Researcher: Which surface of the Pseudomonas protein TniQ does this antibody Fv cover?

Modeller: The modelled site is a patch of beta strands and the loops around them. The structures are computed, as is every verdict on whether binding rises, falls or holds; nothing is measured.

Researcher: Here are the sequences, numbered sequentially along each chain rather than by an antibody scheme.

Target: MVEDLLPILRDRYPEFFSHAPLREIGCLPGWRGLLDELCGALTTYLKAHPEVPQVRARQVKEKFGGLRFYYSGGDATCRELIARAEERSLATCEVCGRAGMLGGEDWLRVRCLEHVNWLPPSDCA

Starting Fv: VH: QVQLQQSGPELVKPGASVKMSCKASGYTSTYHVIGWVKQRTGQGLEWIGEIAISYGFGYYNEKFKDKATLTADKSSNTAYMQLSSLTSEDSAVYFCAREEPGDDDTFAYWGQGTTVTVSS VL: DIELTQSPASLSASVGETVTITCRASGNDDGFVAWYQQKQGKSPQLLVYKADVLADGVPSRFSGSGSGTQYSLKINSLQPEDFGSYYCQHHDQSPKWTFGGGTKLEIK

The predicted pose of the binder on its target:
Amino acid sequence: MVEDLLPILRDRYPEFFSHAPLREIGCLPGWRGLLDELCGALTTYLKAHPEVPQVRARQVKEKFGGLRFYYSGGDATCRELIARAEERSLATCEVCGRAGMLGGEDWLRVRCLEHVNWLPPSDCA
Amino acid sequence: QVQLQQSGPELVKPGASVKMSCKASGYTSTYHVIGWVKQRTGQGLEWIGEIAISYGFGYYNEKFKDKATLTADKSSNTAYMQLSSLTSEDSAVYFCAREEPGDDDTFAYWGQGTTVTVSS
Amino acid sequence: DIELTQSPASLSASVGETVTITCRASGNDDGFVAWYQQKQGKSPQLLVYKADVLADGVPSRFSGSGSGTQYSLKINSLQPEDFGSYYCQHHDQSPKWTFGGGTKLEIK
């Protein structure tokens, strides 16, 4: 059973996750720490800059093995913070969050050695 | 500033192959995805596929998987597309465009296009 | 398998009019729609991304809206330089890009 990140992130960061018709986080739970660090940095920045439009997540998913965080609001600093988190995801195992490598033959993914062959349960969507 | 420079026009015979290039410059990140788009005269845009230059790994529209081959040279930041077994249906302008992570996977930067004319 | 139905396919309008182009997705996968303008003989240019965010340098008379399966591009106070073709574009969690069929806008 794959942990659903949306309830966790919505509880901790309602300002980012409660307002859009976001129904899931489209990645494995190994990026929870990565996302938590990103949201913490955004919170700190936005509190210091109230003129910046509030960041709201619109879609969060994996593509080409990396994190894709789509959002509204923010400014150039918010964009840079998000881009850094997306780059870090390319070295972070999507399954468990330990150091990983981008690989795969039919679908790119980032996995540590323990999870290179890990597959989600067939009825997970 | 990111810029995409495509190779020049190609006049080729039916049955031949052609390989075109798309050189990206002005990089500020280490992760690059180049998309390829076909447009026949007076027609709309068709996505052919895209390639992650850093890893040389591409995804293809199923319609084009037997027509197009995407490759990349990381050291020169250049993506290539080869079209094989050319027919008149392949006469078109081919654009490359850059996708960036975190920007809704949109094509923010476009090359000028490479015109391919297949003529007997 | 998200398909985009863009309407109308062609449109004639006068300078100063307001026009709306629509894009319907065949399903909702939490993706975003982008809008592109292509002037004759040129490369496409990004107008709107994230459904409703104007790209840099795009005049404020352009606006995007929508979510789920229904998206619109609105052009207020149409100008002569706005003629050309307009395309919506969708992406989803599979690495797949889909363009709408296009709308040819002719200024009268």

Modeller: That Fv is the reference until a mutant improves on it. It has no reliable placement on the target, so its residues have no assignable contacts.

Researcher: What about heavy p.Tyr31Trp in CDR-H1 with light p.Ser94Asp in CDR-L3?

Modeller: Predicted binding is about the same. A larger ring and an added negative charge leave the placement uncertain, and the reference stays.

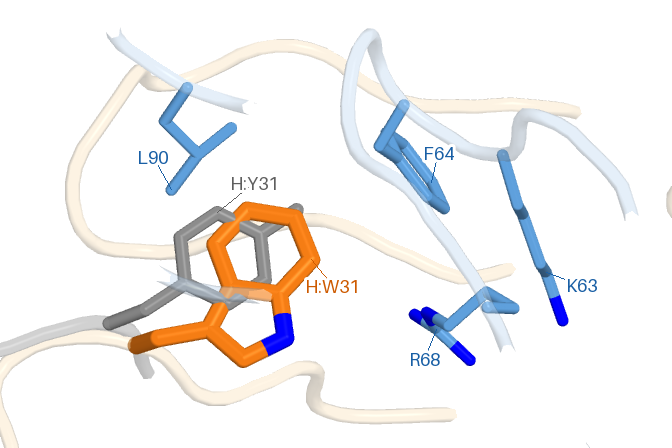
Heavy p.Tyr31Trp near target Lys63, Phe64, Arg68 and Leu90, with the old side chain gray, the new one orange and target residues blue. Dashes in these pictures mark polar contacts in a single prediction; a bond that most other predictions lack is treated as absent in the text.

Researcher: And heavy p.Glu50Trp in CDR-H2 with light p.Gln93Tyr in CDR-L3?

Modeller: This mutant is a poorer predicted binder and is dropped. Two polar side chains become bulky aromatics, but with no dependable pose, contacts cannot explain the loss.

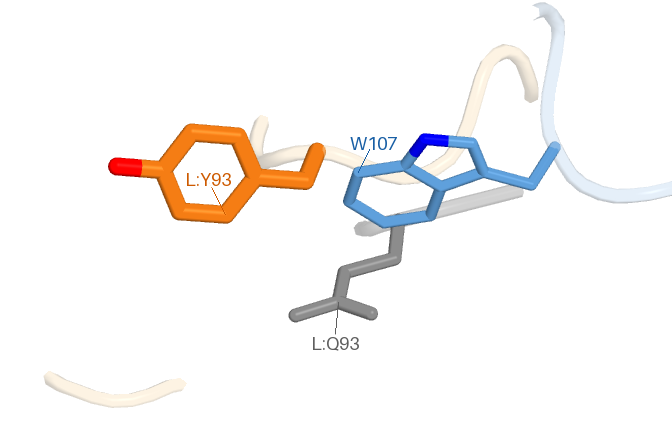
Light p.Gln93Tyr near target Trp107, with the old binder superposed on the new pose.

Researcher: How do light p.Asn28Ser in CDR-L1 and light p.Ser94Thr fare?

Modeller: They leave expected binding essentially unchanged. Both exchange one small polar residue for another, the pose remains unresolved, and neither is kept.

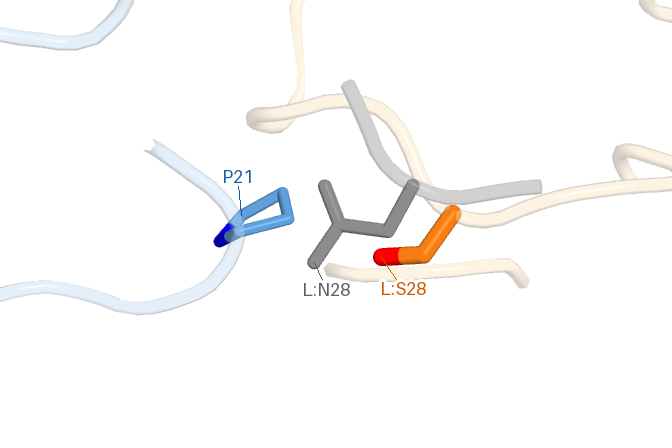
Light p.Asn28Ser near target Pro21, with the old binder superposed.

Researcher: Take heavy p.Tyr55Ile in CDR-H2 with light p.Phe32Tyr in CDR-L1.

Modeller: It is a comparable predicted binder, so the reference holds. Some contacts do appear: heavy Ile55 rests against target Leu108, a natural hydrophobic pairing, and light Tyr32 grazes target Pro21, Arg58 and Gln59. They seem too slight to help.

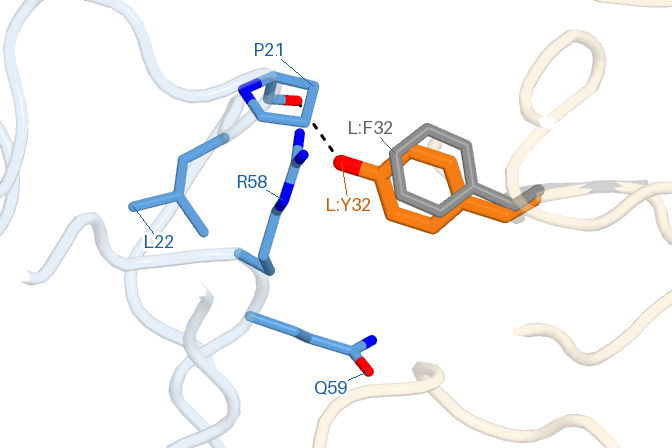
Light p.Phe32Tyr near target Pro21, Leu22, Arg58 and Gln59, with the old binder superposed.

Researcher: What of heavy p.Phe57Tyr in CDR-H2 with heavy p.Glu99Asp in CDR-H3?

Modeller: That is expected to be a weaker binder and is set aside. Adding a hydroxyl and shortening an acid are modest changes, and the uncertain pose cannot show which matters.

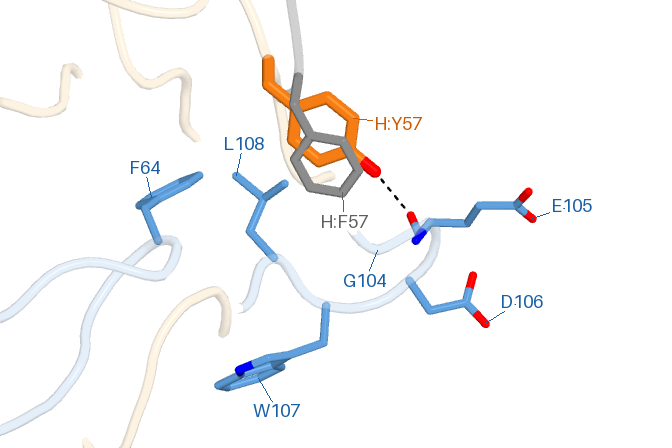
Heavy p.Phe57Tyr near target Phe64 and the stretch from Gly104 to Leu108.

Researcher: Suppose heavy p.Ser29Asn in CDR-H1 accompanies light p.Ser94Thr.

Modeller: Predicted binding hardly moves, and the reference stands. Heavy Asn29 finds no lasting partner, while light Thr94 only brushes target Lys61, probably adding little.

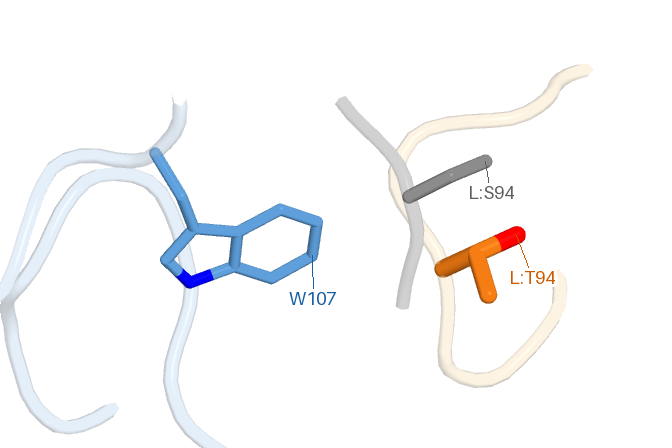
Light p.Ser94Thr near target Trp107.

Researcher: And heavy p.Val33Leu in CDR-H1 with heavy p.Glu99Trp?

Modeller: The pair gives a poorer predicted binder, which is discarded. Both add bulk and one removes a charge, though no trustworthy pose links either to the result.

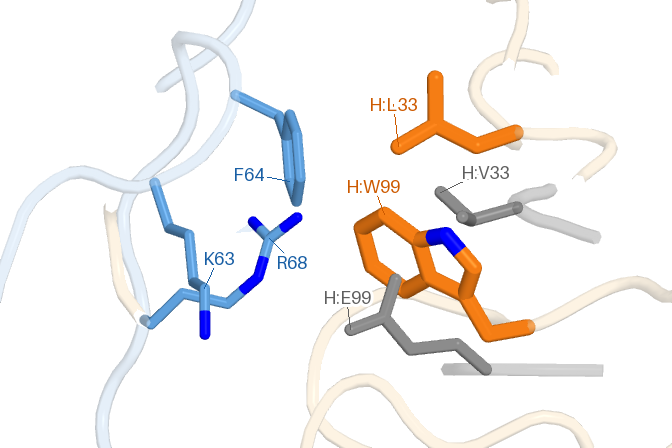
Heavy p.Glu99Trp and p.Val33Leu near target Lys63, Phe64 and Arg68.

Researcher: What happens with heavy p.Tyr55Arg and, in CDR-H3, heavy p.Gly102Pro?

Modeller: Expected binding stays level. Trading a ring for a positive charge and restricting the loop backbone do not settle the placement. Neither carries forward.

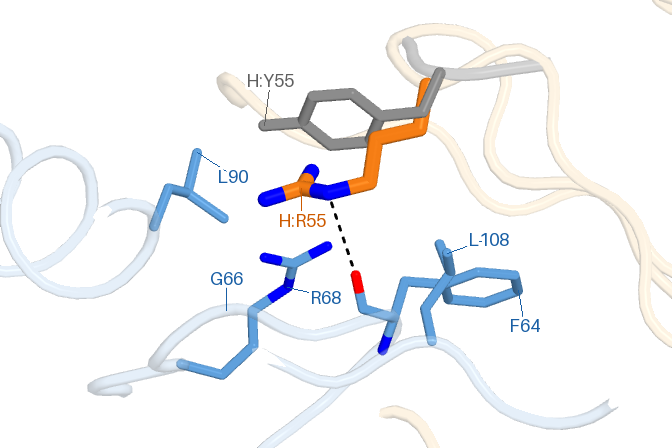
Heavy p.Tyr55Arg near target Phe64, Gly66, Arg68, Leu90 and Leu108, with the old binder superposed.

Researcher: Consider light p.Gly31Lys in CDR-L1 with light p.Trp97Tyr in CDR-L3.

Modeller: It is neither a better nor a poorer predicted binder. With a long basic side chain added and a ring made smaller, the pose is still doubtful and the reference remains.

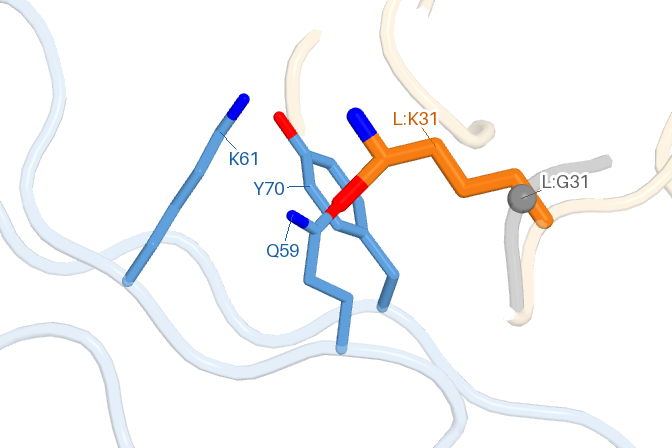
Light p.Gly31Lys near target Gln59, Lys61 and Tyr70, with the old binder superposed.

Researcher: How about light p.Phe32Tyr with light p.Trp97Ser?

Modeller: Predicted binding is much as before, even with a large aromatic gone. No reliable contacts emerge to say why, and the mutant is not retained.

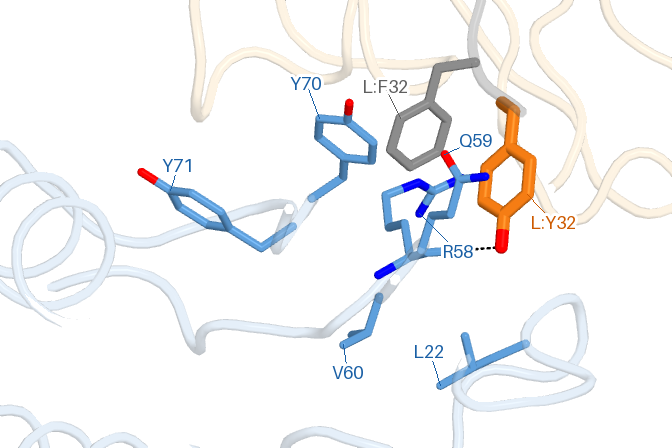
Light p.Phe32Tyr near target Leu22, Arg58, Gln59, Val60, Tyr70 and Tyr71.

Researcher: And heavy p.Tyr31Arg with heavy p.Glu99Arg?

Modeller: This one is expected to be a weaker binder and is dropped, its pose unresolved. Asp, Trp and Arg at heavy 99 have all accompanied losses, suggesting that glutamate's length and charge both matter, although each came with another replacement.

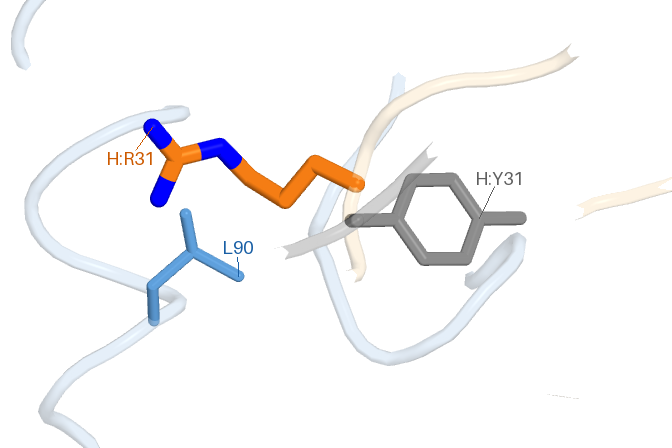
Heavy p.Tyr31Arg near target Leu90, with the old binder superposed.

Researcher: What about light p.Asp52Glu in CDR-L2 with light p.Ser94Gly?

Modeller: It is a similar predicted binder. Lengthening an acid and removing a small side chain yield no clear placement, so the starting Fv remains the reference.

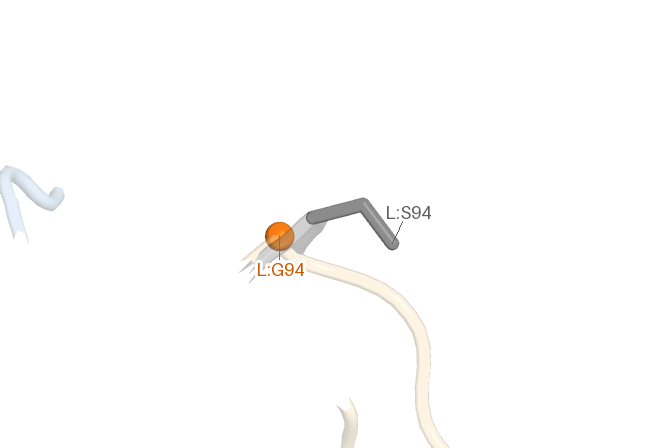
Light p.Ser94Gly with the old binder superposed and no target residue close enough to draw.

Researcher: Take heavy p.Ser29Arg with light p.Pro95Asn in CDR-L3.

Modeller: Neither old residue has an assignable contact. The mutant is a far better predicted binder and becomes the reference. Light Asn95 hydrogen-bonds to target Lys61 and the backbone of Glu62, and lies against Lys61 and Lys63. Heavy Arg29 has no persistent contact. Unlike proline, asparagine can donate hydrogen bonds and lets the backbone flex, so it plausibly anchors the loop on this strand, though the two replacements are not separated.

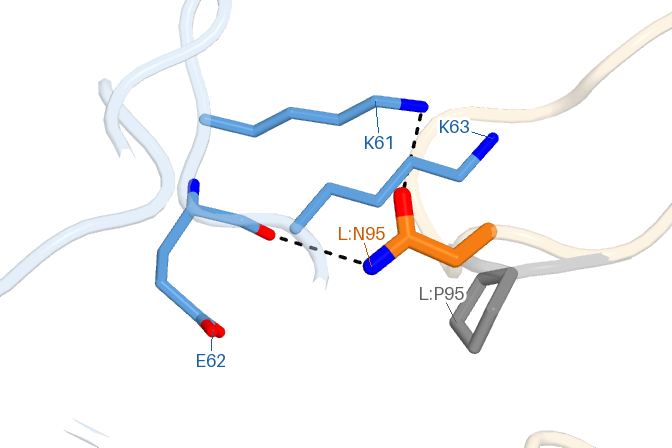
Light p.Pro95Asn near target Lys61, Glu62 and Lys63, with the old binder superposed.

Researcher: From that reference, what do heavy p.Phe57Ala and light p.Asn95His do?

Modeller: Heavy Phe57 lies against target Phe64, Asp106, Trp107 and Leu108, and light Asn95 makes the contacts just described. The mutant is expected to be a much weaker binder, and both residues are restored. Heavy Ala57 reaches only Leu108. Light His95 still touches both lysines, keeps the Glu62 backbone bond and adds Trp107, but loses the hydrogen bond to Lys61. The lost aromatic packing, the lost bond or both could be responsible.

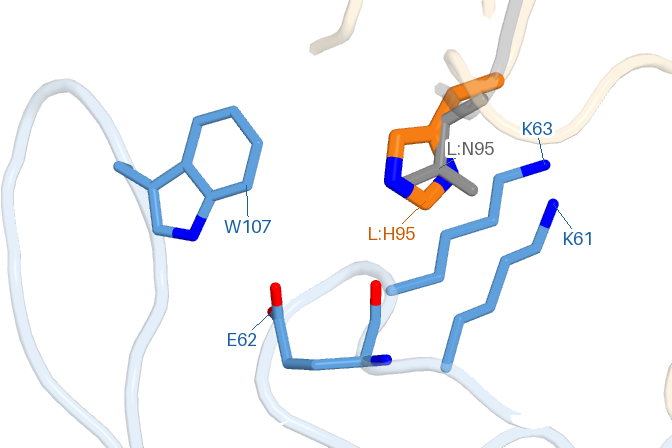
Light p.Asn95His near target Lys61, Glu62, Lys63 and Trp107.

Researcher: And heavy p.Tyr31Lys with heavy p.Asp105Tyr in CDR-H3?

Modeller: Heavy Tyr31 rests on target Leu102. Heavy Asp105 forms salt bridges with target Lys63 and Arg68, and both touches and hydrogen-bonds to Tyr70. The result is a poorer predicted binder, so the reference is unchanged. Heavy Lys31 merely skims Leu90, and heavy Tyr105 keeps only the packing against Tyr70. Heavy Phe57 gains target Glu105 but loses Phe64, while heavy Tyr59 loses its contact with Lys63 and its bond to the Phe64 backbone. Removing an acid beside basic residues and disturbing CDR-H2 may both contribute.

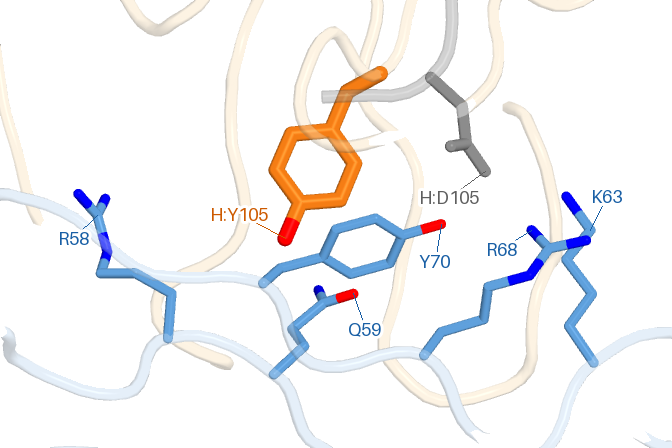
Heavy p.Asp105Tyr near target Arg58, Gln59, Lys63, Arg68 and Tyr70.

Researcher: What about heavy p.Asp105Pro with light p.His91Glu in CDR-L3?

Modeller: Heavy Asp105 has those same links to target Lys63, Arg68 and Tyr70. Light His91 touches and hydrogen-bonds to Lys63, and bonds to Gln59 through its own backbone. This mutant is expected to be a stronger binder and takes over as the reference.

Heavy Pro105 retains only the packing against Tyr70. Light Glu91 keeps the Gln59 bond, forms salt bridges with Lys61 and Lys63, and packs against and hydrogen-bonds to Tyr70. Light Gln93 also gains contact with target Glu24. The new acid probably takes over much of the old one's role, which would explain why losing Asp105 is tolerated here, but neither replacement is tested alone.

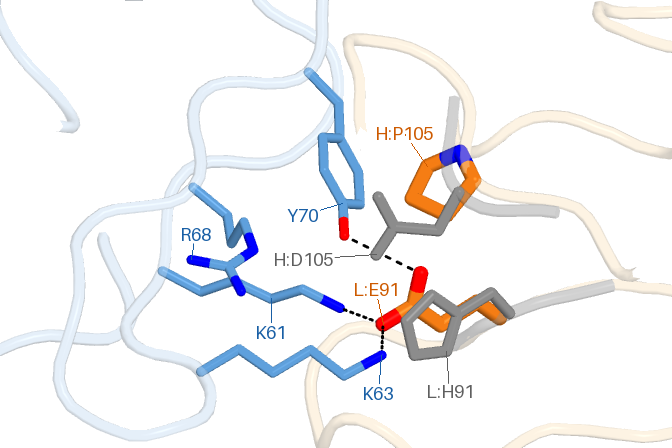
Light p.His91Glu and heavy p.Asp105Pro near target Lys61, Lys63, Arg68 and Tyr70.

Researcher: Which design is best overall?

Modeller: The one carrying heavy p.Ser29Arg and p.Asp105Pro with light p.His91Glu and p.Pro95Asn. It is a far better predicted binder than the start, and its modelled interface is confident.

Final Fv: VH: QVQLQQSGPELVKPGASVKMSCKASGYTRTYHVIGWVKQRTGQGLEWIGEIAISYGFGYYNEKFKDKATLTADKSSNTAYMQLSSLTSEDSAVYFCAREEPGDDPTFAYWGQGTTVTVSS VL: DIELTQSPASLSASVGETVTITCRASGNDDGFVAWYQQKQGKSPQLLVYKADVLADGVPSRFSGSGSGTQYSLKINSLQPEDFGSYYCQHEDQSNKWTFGGGTKLEIK

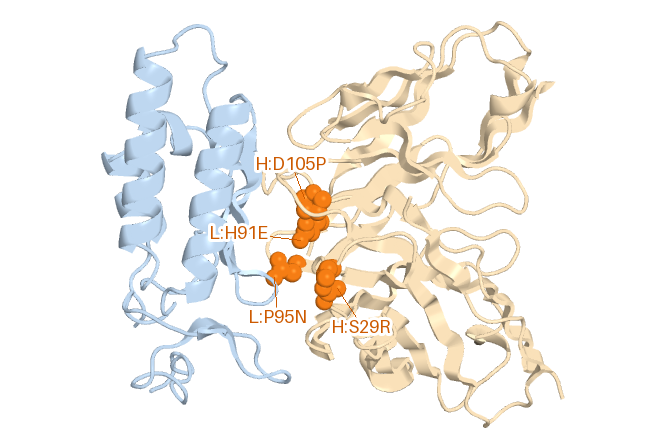
The final complex, with the target pale blue, the binder pale orange and side chains that differ from the start as orange spheres.

Researcher: So what does this target want from a binder?

Modeller: The predictions favor acids around its two lysines. Light Glu91 pairs with target Lys61 and Lys63, and heavy Glu50 and Glu99 also pair with Lys63. Light Asp30 supplies another acid for target Arg58.

They also favor hydrogen bonds along that strand: a compact amide at light 95 for target Lys61 and the Glu62 backbone, supported by light Asp29, Gly31, Asp92 and Gln93.

Hydrophobic packing completes the modelled interface. Heavy Val33, Ala52, Phe57 and Tyr59 surround target Phe64, heavy Tyr55 covers Leu102 and Leu108, heavy Pro105 meets Tyr70, and light Phe32 meets Tyr71.

With the caution that every replacement comes paired, the predictions argue against replacing heavy Glu50 or Glu99, stripping the ring from heavy 57, putting proline or histidine at light 95, or removing heavy Asp105 without supplying another acid near target Lys63.